# A minibinder against holo-[acyl-carrier-protein] synthase

The target was holo-[acyl-carrier-protein] synthase from a Gammaproteobacteria bacterium, and the starting design was a 79-residue minibinder. All structures and binding outcomes here were computed, and none was measured in an assay.

Target sequence: MIKGIGIDLIDNSRIQVLHEKYGQVFAQKILSEAEIIEFKKSRSPISYLAKHFASKEALSKALGTGLYRRGIFPANLTVDHDDAGKPFFIKNDSLLEVLKSISASNIFLSISDTNSHSTAMVLVE

Starting design: RNHVDRVTERDRTVEDEHGLHEFTVILLSTKSDPRSVLVVLKFLDDDGEPQLYFRNVPADELSDDAILDFAREVLRENQ

Computed backbone of the complex, before any changes:
């Protein structure tokens, strides 16, 4: 049974403005330490930031918490990819606790983008 | 080239159970697509470094009360 769904759409230019103004301070507030390592290798830093932010916003909506509640902070969340390149969230302790509280155990993530916009959708069941 | 043509910054205060807190609200939107706004709250920590918090909000849900509620949530979660 689906317990939650979340979607987010972000204009990449808004991410670009924040990246230009705050640099690493901004990136560190959006990305986990593991993601920072990957981000530094990225040829598309704005796209990387925007996709990860949209994913984490979408997750927070699917969980019903919103960001900055119950340990659901962007920098505490990690998006990884399987061998086929499919994105997924690493289930940390905070995420497992929130999932348990809504009787959910599975998270599904899909990400899409254009040059100008990034979107993500999350299902929890 | 940047597509963001509206960036506003306002210094604000919010009251909670611990007193009055100062912060800056930064709103990022585009004139051609005003339906969503990226809201950024900036608090200065004890070292004067900016601590940033983000919420992508539909424009019709944006209000002073929504911004103050967001600020209170951030303060509560960072206690």
């Amino acid at each position: 049974m689906i317990k939650g769904i979340g979607i987010d759409l972000i204009d990449n230019s808004r991410i670009q403005v924040l990246h230009e103004k705050y640099g690493q301070v901004f990136a560190q507030k959006i990305l986990s330490e593991a993601e920072i390592i990957e981000f530094k290798k990225s040829r598309s830093p704005i796209s990387y930031l925007a996709k990860h932010f949209a994913s984490k916003e979408a997750l927070s909506k699917a969980l019903g918490t919103g960001l900055y509640r119950r340990g659901i902070f962007p920098a505490n969340l990690t998006v990884d990819h399987d061998d086929a390149g499919k994105p997924f969230f690493i289930k940390n302790d905070s995420l497992l606790e929130v999932l348990k509280s809504i009787s959910a155990s599975n998270i599904f993530l899909s990400i899409s983008d254009t040059n100008s916009h990034s979107t993500a959708m999350v299902l929890v069941e | 080239r940047n597509h963001v043509d509206r960036v506003t910054e306002r210094d604000r205060t919010v009251e909670d159970e611990h007193g009055l807190h100062e912060f800056t609200v930064i709103l990022l939107s585009t004139k051609s697509d005003p339906r969503s706004v990226l809201v950024v709250l900036k608090f200065l920590d004890d070292d004067g470094e900016p601590q940033l918090y983000f919420r992508n909000v539909p424009a019709d849900e944006l209000s002073d009360d929504a911004i103050l509620d967001f600020a209170r949530e951030v303060l509560r979660e960072n206690q």

The binder laid its sheet against the target's helices. Binder Leu28, Leu38, Val40 and Phe54 covered a largely hydrophobic surface including target Ile10, Leu18, Phe26, Ile30 and Phe53. Binder Thr30, Asp33 and Ser36 hydrogen-bonded to target Arg14, while the binder's helix met the target loop carrying Tyr68 and Arg69.

Each step introduced mutations into the template, the best binder so far, and was compared with it.

## Step 1: T30S and F54L

Thr30, in a binder loop, hydrogen-bonded to target Arg14. Phe54, on the binder's fourth strand, lay against target Leu18, Phe26, Lys29, Ile30 and Phe53, with a backbone hydrogen bond to Tyr68. The pair was predicted to enhance affinity, and both mutations entered the template.

Ser30 kept its hydrogen bond. Leu54 kept the backbone bond and still touched target Phe26, Ile30 and Phe53. Nearby, binder Leu52 reached target Phe26, and binder Arg55 bonded to the backbone of target Leu67. The smaller leucine may have let the strand settle closer, although neither mutation was tested alone.

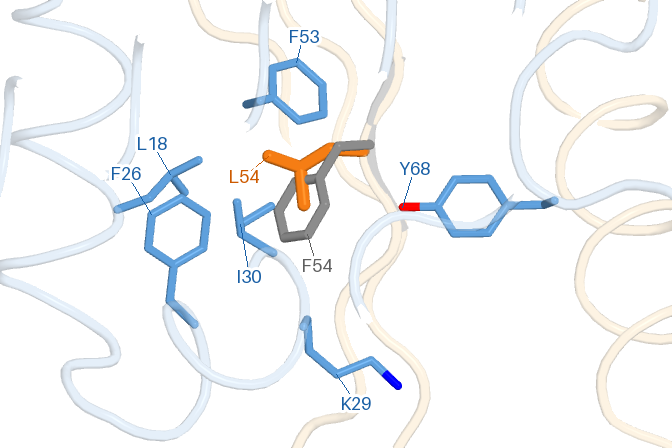
F54L among target Leu18, Phe26, Lys29, Ile30, Phe53 and Tyr68, with the old side chain gray, the new one orange and the target's residues blue. These views use one predicted model apiece and draw its polar contacts as dashes; only those that persist from model to model count as bonds in the text.

## Step 2: I26W and V74F

Binder Ile26, on the second strand, rested on target Tyr22, and Val74, in the binder's helix, grazed target Tyr68. Modelled binding suffered badly, so the template stood.

Trp26 lay against target Lys21 instead, and the salt bridge from binder Glu9 to that lysine disappeared. Phe74 found no stable contact. Either large ring could have disturbed the fit.

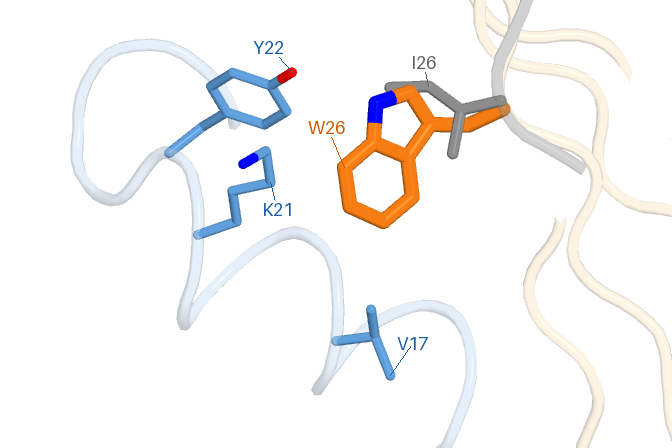
I26W beside target Val17, Lys21 and Tyr22.

## Step 3: E73D

Glu73, in the binder's helix, lay against target Arg69 and formed a salt bridge with it. Predicted binding improved relative to the template, and Asp73 was carried forward.

Aspartate preserved the salt bridge and also touched target Tyr68, as did binder Arg55. A side chain shorter by a methylene probably sat more comfortably against this loop.

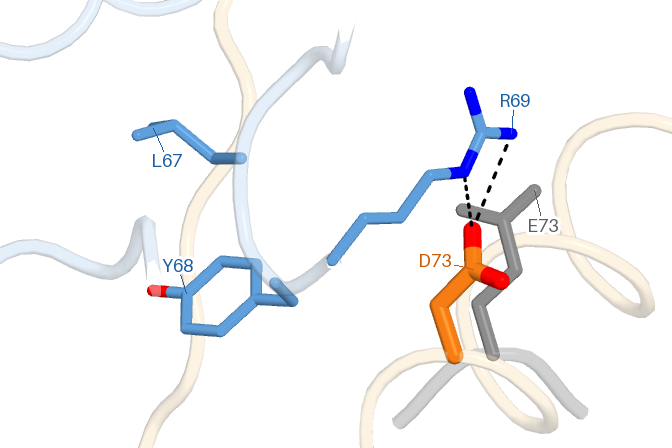
E73D near target Leu67, Tyr68 and Arg69.

## Step 4: L28Y

Leu28, on the binder's second strand, nestled against target Arg14, Val17 and Leu18. The tyrosine mutant was predicted to have reduced affinity and was set aside.

Tyr28 touched the same residues, so the contacts alone did not explain the loss. A rigid ring may fit this helical surface less well than a branched aliphatic side chain.

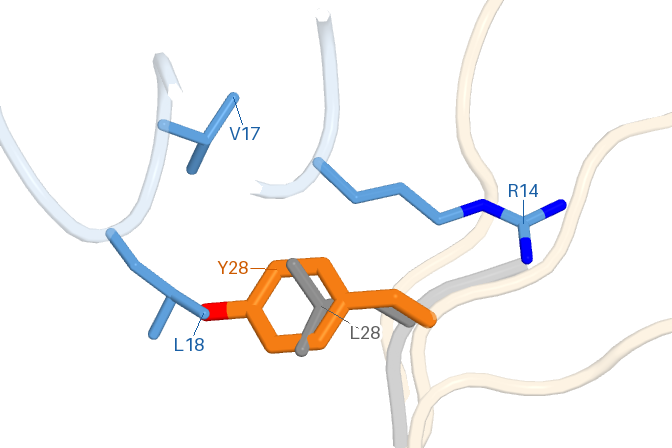
L28Y against target Arg14, Val17 and Leu18.

## Step 5: K42E

Lys42, on the binder's third strand, leaned on target Tyr22. Reversing its charge neither helped nor hurt computed binding, and the template kept lysine.

Glu42 leaned on the same ring, and binder Leu52 picked up target Lys29. The contact at position 42 presumably depended more on the side chain's carbon stem than on its charge.

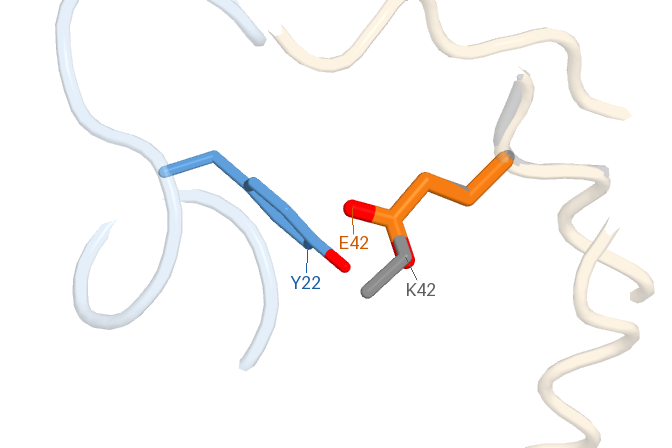
K42E next to target Tyr22.

## Step 6: N2Q

Asn2, near the binder's amino terminus, had no consistent partner on the target. With glutamine there, predicted binding was essentially unchanged, so the template was too.

Gln2 reached far enough to hydrogen-bond to target His117. An exposed bond from a loose terminus probably earns little, since water serves both partners about as well.

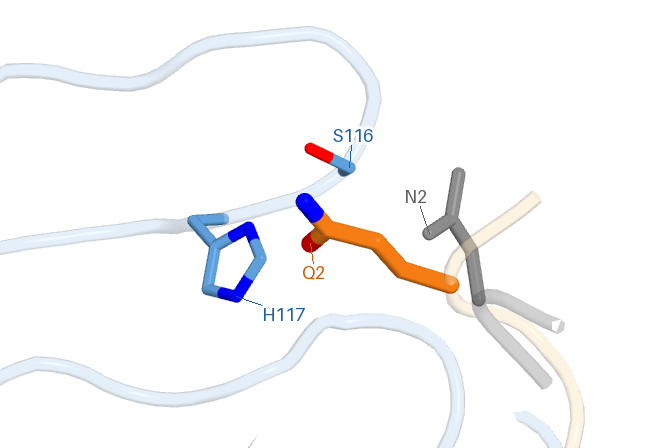
N2Q near target Ser116 and His117.

## Step 7: E77Q

Glu77, in the binder's helix, touched target Tyr68 and Arg69 and hydrogen-bonded to the backbone of Arg70 and Gly71. The mutation was affinity-neutral in the prediction and was not kept.

Gln77 preserved the backbone bonds and traded target Arg69 for Phe73, while binder Arg55 and Asp73 slipped off target Tyr68. Hydrogen bonding, which an amide can also provide, seemed to matter more here than charge.

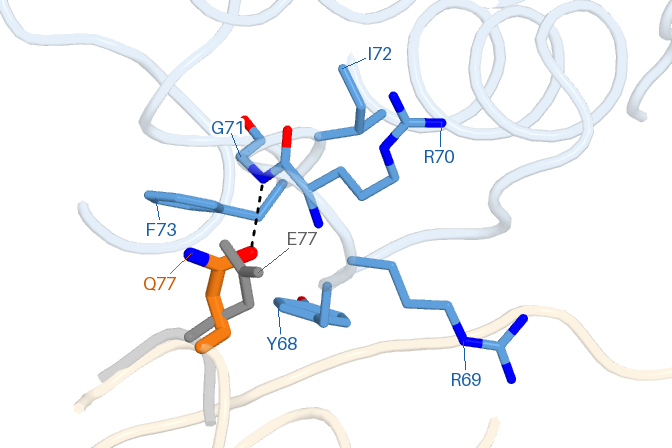
E77Q along the target loop from Tyr68 to Phe73.

## Step 8: H3K

His3, in the binder's amino-terminal loop, only brushed target Ser13. Lysine made no real difference to modelled binding, and histidine stayed.

Lys3 skimmed target Asp11, Ser13 and Ser116 without forming a salt bridge. An opposite charge nearby was apparently not enough at this fringe of the interface.

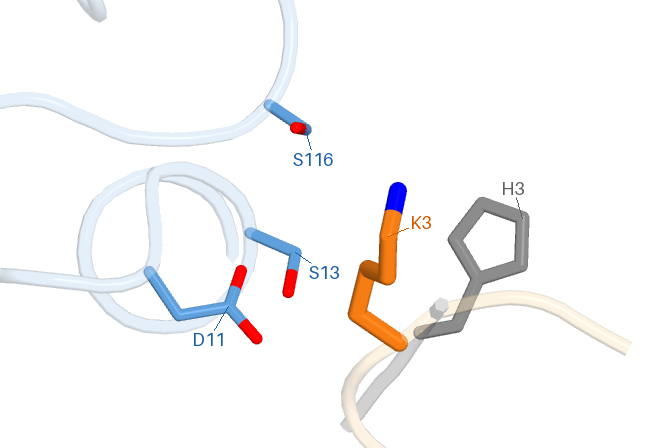
H3K near target Asp11, Ser13 and Ser116.

## Step 9: L28F and D73E

Binder Leu28 sat on target Arg14, Val17 and Leu18, while binder Asp73 touched target Tyr68 and paired with Arg69. Predicted binding weakened relative to the template, and neither mutation was adopted.

Phe28 kept the same neighbors, but binder Ser30, Asp33 and Ser36 lost hydrogen bonds to target Arg14, which gained a salt bridge with binder Asp5. Glu73 held target Arg69 but left Tyr68. Both mutations were suspect, because one put a ring back at position 28 and the other undid step 3.

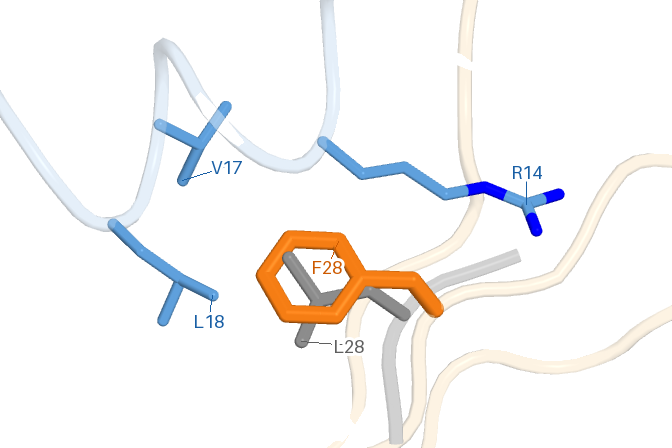
L28F against target Arg14, Val17 and Leu18.

## Step 10: N2T and L54K

Binder Asn2 had no settled contact. In the current template, Leu54 sat among target Leu18, Phe26, Ile30 and Phe53, with its backbone bonded to Tyr68. The pair was predicted to reduce affinity severely and was discarded.

The variant had no reliable pose, so its contacts could not be read. Lysine was the likelier cause, because burying a charge among hydrophobic side chains is costly, but the mutations were not separated.

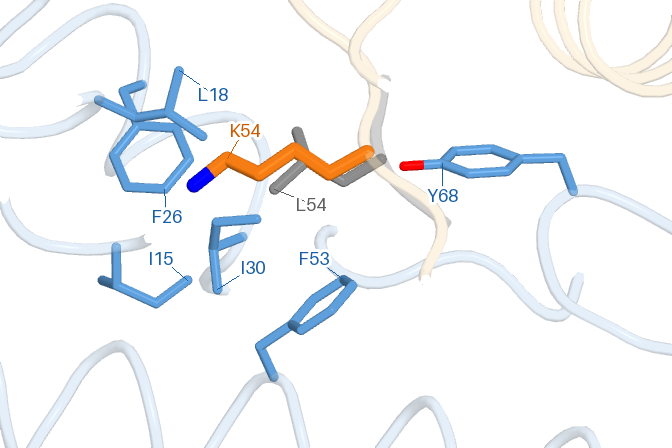
L54K, with the variant laid onto the earlier design's pose, among target Ile15, Leu18, Phe26, Ile30, Phe53 and Tyr68.

## Step 11: L38E and L54N

Leu38, on the binder's third strand, contacted target Ile10, Arg14 and Phe53, adjoining the patch that Leu54 covered. Replacing both hurt computed binding greatly, and the leucines remained.

Glu38 touched only target Arg14. Asn54 kept target Ile30 and Phe53 but lost Leu18, Phe26 and the backbone bond to Tyr68. Binder Asn56 also lost its hydrogen bond to target Asp8. Polar groups probably compensated poorly for the lost hydrophobic packing, though each mutation's share was unknown.

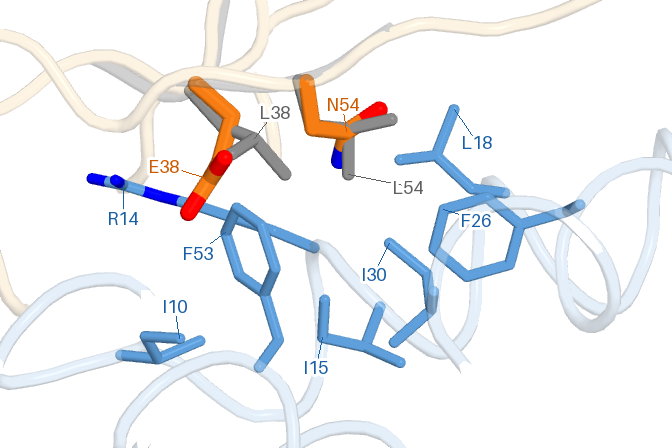
L54N and L38E facing target Ile10, Arg14, Ile15, Leu18, Phe26, Ile30 and Phe53.

## Step 12: V37A

Val37, on the binder's third strand, made only glancing contact with target Arg14. Alanine left predicted binding level with the template and was not taken up.

Ala37 was just as marginal, though binder Arg55 lost touch with target Tyr68. Strand side chains alternate sides, so this one probably pointed away from the face presenting Ser36 and Leu38.

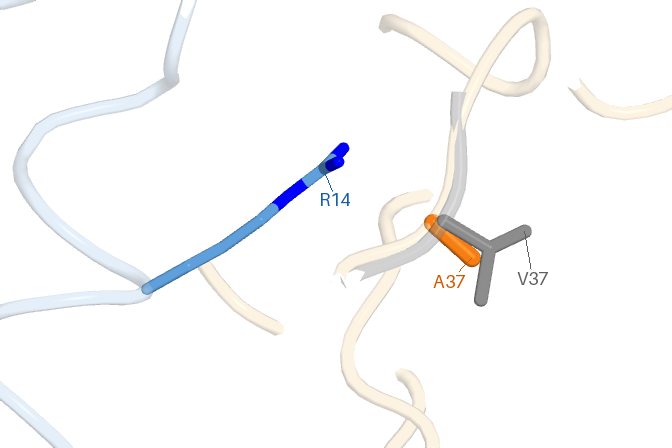
V37A near target Arg14.

## Step 13: D73S

Binder Asp73 lay against target Tyr68 and Arg69 and formed a salt bridge with the latter. The serine mutant came out affinity-neutral in the prediction, so aspartate was retained.

Ser73 still touched target Arg69, but without the salt bridge or the Tyr68 contact. Binder Arg55 lost its bond to target Leu67 and moved away from the like charge of target Arg69, which binder Arg76 now approached. Alongside step 3, this suggested that shortness mattered more at position 73 than the salt bridge.

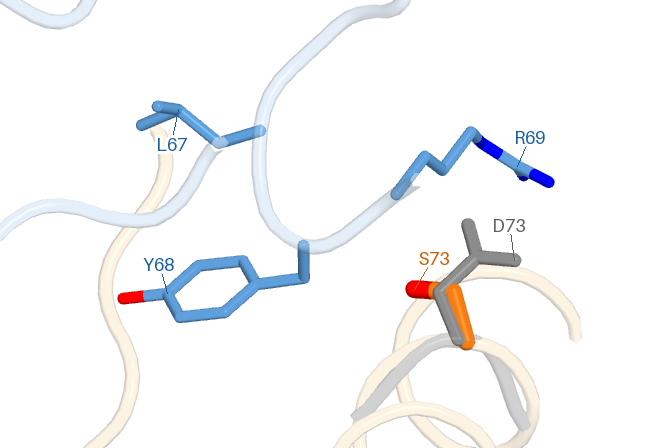
D73S near target Leu67, Tyr68 and Arg69.

## Step 14: V4A and K42E

Binder Val4 had touched target Ser13, Arg14 and Val17 in the starting design but had no lasting contact in the template. Binder Lys42 rested on target Tyr22. Together the mutations neither helped nor hurt modelled binding, and the template stood.

Ala4 likewise found no partner. Glu42 stayed on target Tyr22 and this time hydrogen-bonded to it, with no evident benefit, much as in step 5.

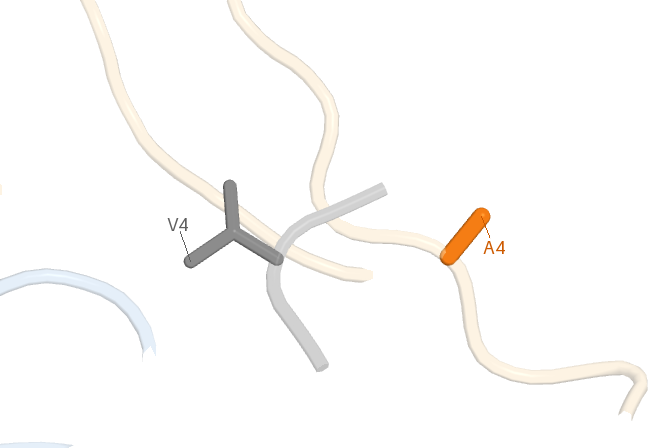
V4A, with the old binder laid onto the new pose and no target residue close enough to be drawn.

## Step 15: L52F

Leu52, on the binder's fourth strand, fitted against target Tyr22 and Phe26. With phenylalanine, predicted binding fell below that of the template, which kept leucine.

Phe52 added target Val25 and Lys29, but its neighbors gave ground. Binder Lys42 came off target Tyr22, Gln51 no longer packed against target Lys29, and Arg55 left target Tyr68. The ring seemed to win its contacts by crowding others out.

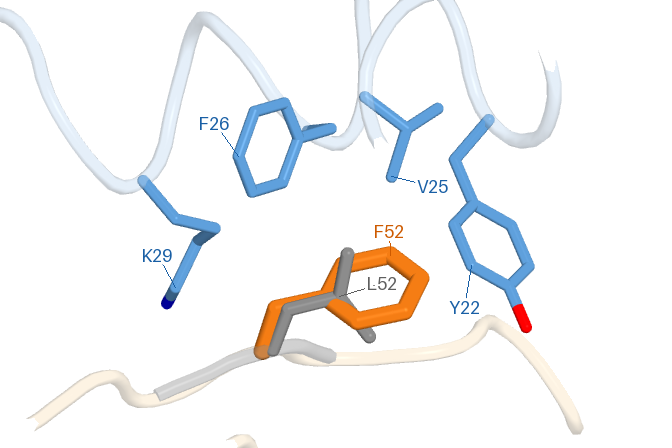
L52F among target Tyr22, Val25, Phe26 and Lys29.

## Step 16: D33N

Asp33, in a binder loop, made a backbone hydrogen bond to target Arg14. The mutation was predicted to be affinity-neutral and was not carried forward.

Asn33 made the same bond. Since that interaction ran through the main chain, the side chain's charge probably had little to contribute.

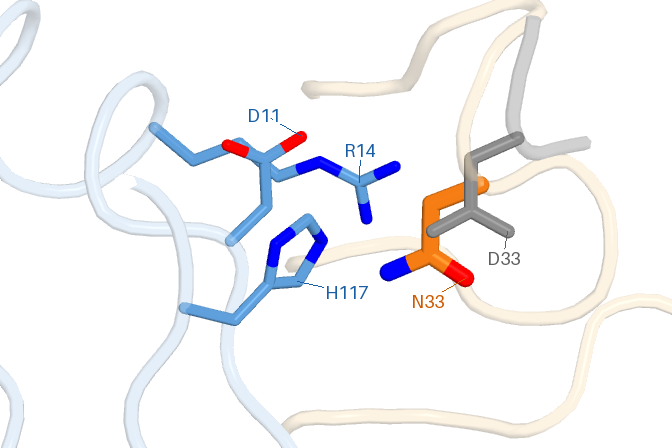
D33N near target Asp11, Arg14 and His117.

## Step 17: L52E

Binder Leu52 spanned the rings of target Tyr22 and Phe26. Glutamate hurt computed binding substantially and was rejected.

Glu52 kept target Tyr22 but lost Phe26. Binder Ser30, Lys42 and Arg55 also lost contacts, despite gains elsewhere such as a hydrogen bond from binder Asp33 to target His117. A carboxylate was probably too costly to strip of water against these aromatic rings.

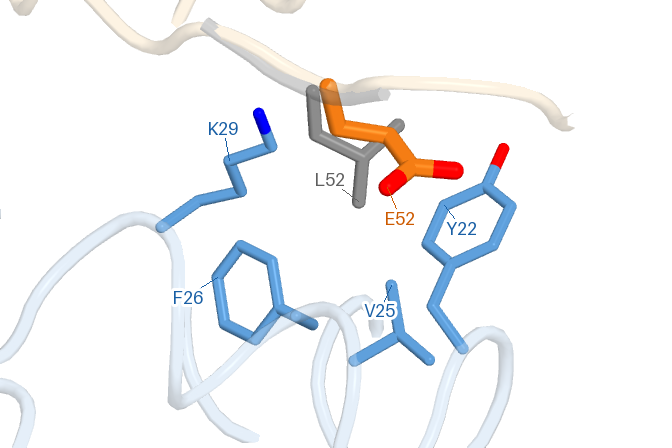
L52E among target Tyr22, Val25, Phe26 and Lys29.

## The final design

The best design was the template from step 3, carrying T30S, F54L and E73D. It was predicted to bind far better than the starting design, with a confidently modelled interface.

Final sequence: RNHVDRVTERDRTVEDEHGLHEFTVILLSSKSDPRSVLVVLKFLDDDGEPQLYLRNVPADELSDDAILDFARDVLRENQ

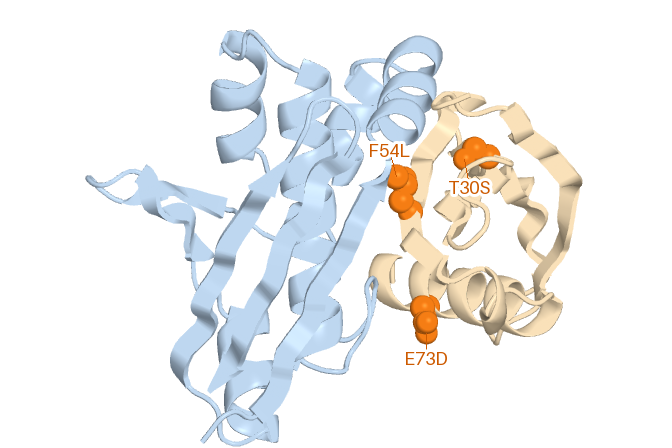
The whole final complex, with the target pale blue, the binder pale orange and the side chains that differ from the start as orange spheres.

## What this target wants

The predictions favored medium-sized aliphatic side chains over the target's hydrophobic surface, supplied by binder Leu28, Leu38, Leu52 and Leu54. Leucine beat an aromatic ring at positions 28 and 52, and beat glutamate by a wide margin at 52. The evidence at 38 and 54 came only from paired mutations, but it also pointed toward leucine.

Around this core, the final model held target Arg14 through hydrogen bonds from binder Ser30, Asp33 and Ser36. Binder Glu9 paired with target Lys21, and binder Asn56 bonded to target Asp8, Leu9 and Glu57, though neither binder residue was varied. At the target's Tyr68 loop, the predictions favored a short polar residue at binder position 73 and accepted either acid or amide at 77. Binder positions 2, 3, 4, 33, 37 and 42 tolerated the mutations in steps 5, 6, 8, 12, 14 and 16 without gain.

Above all, the predictions argued against charged or polar groups in the hydrophobic core, and against large rings at 28, at 52, or at 26 and 74 together. They favored a close fit over extra contacts at the rim.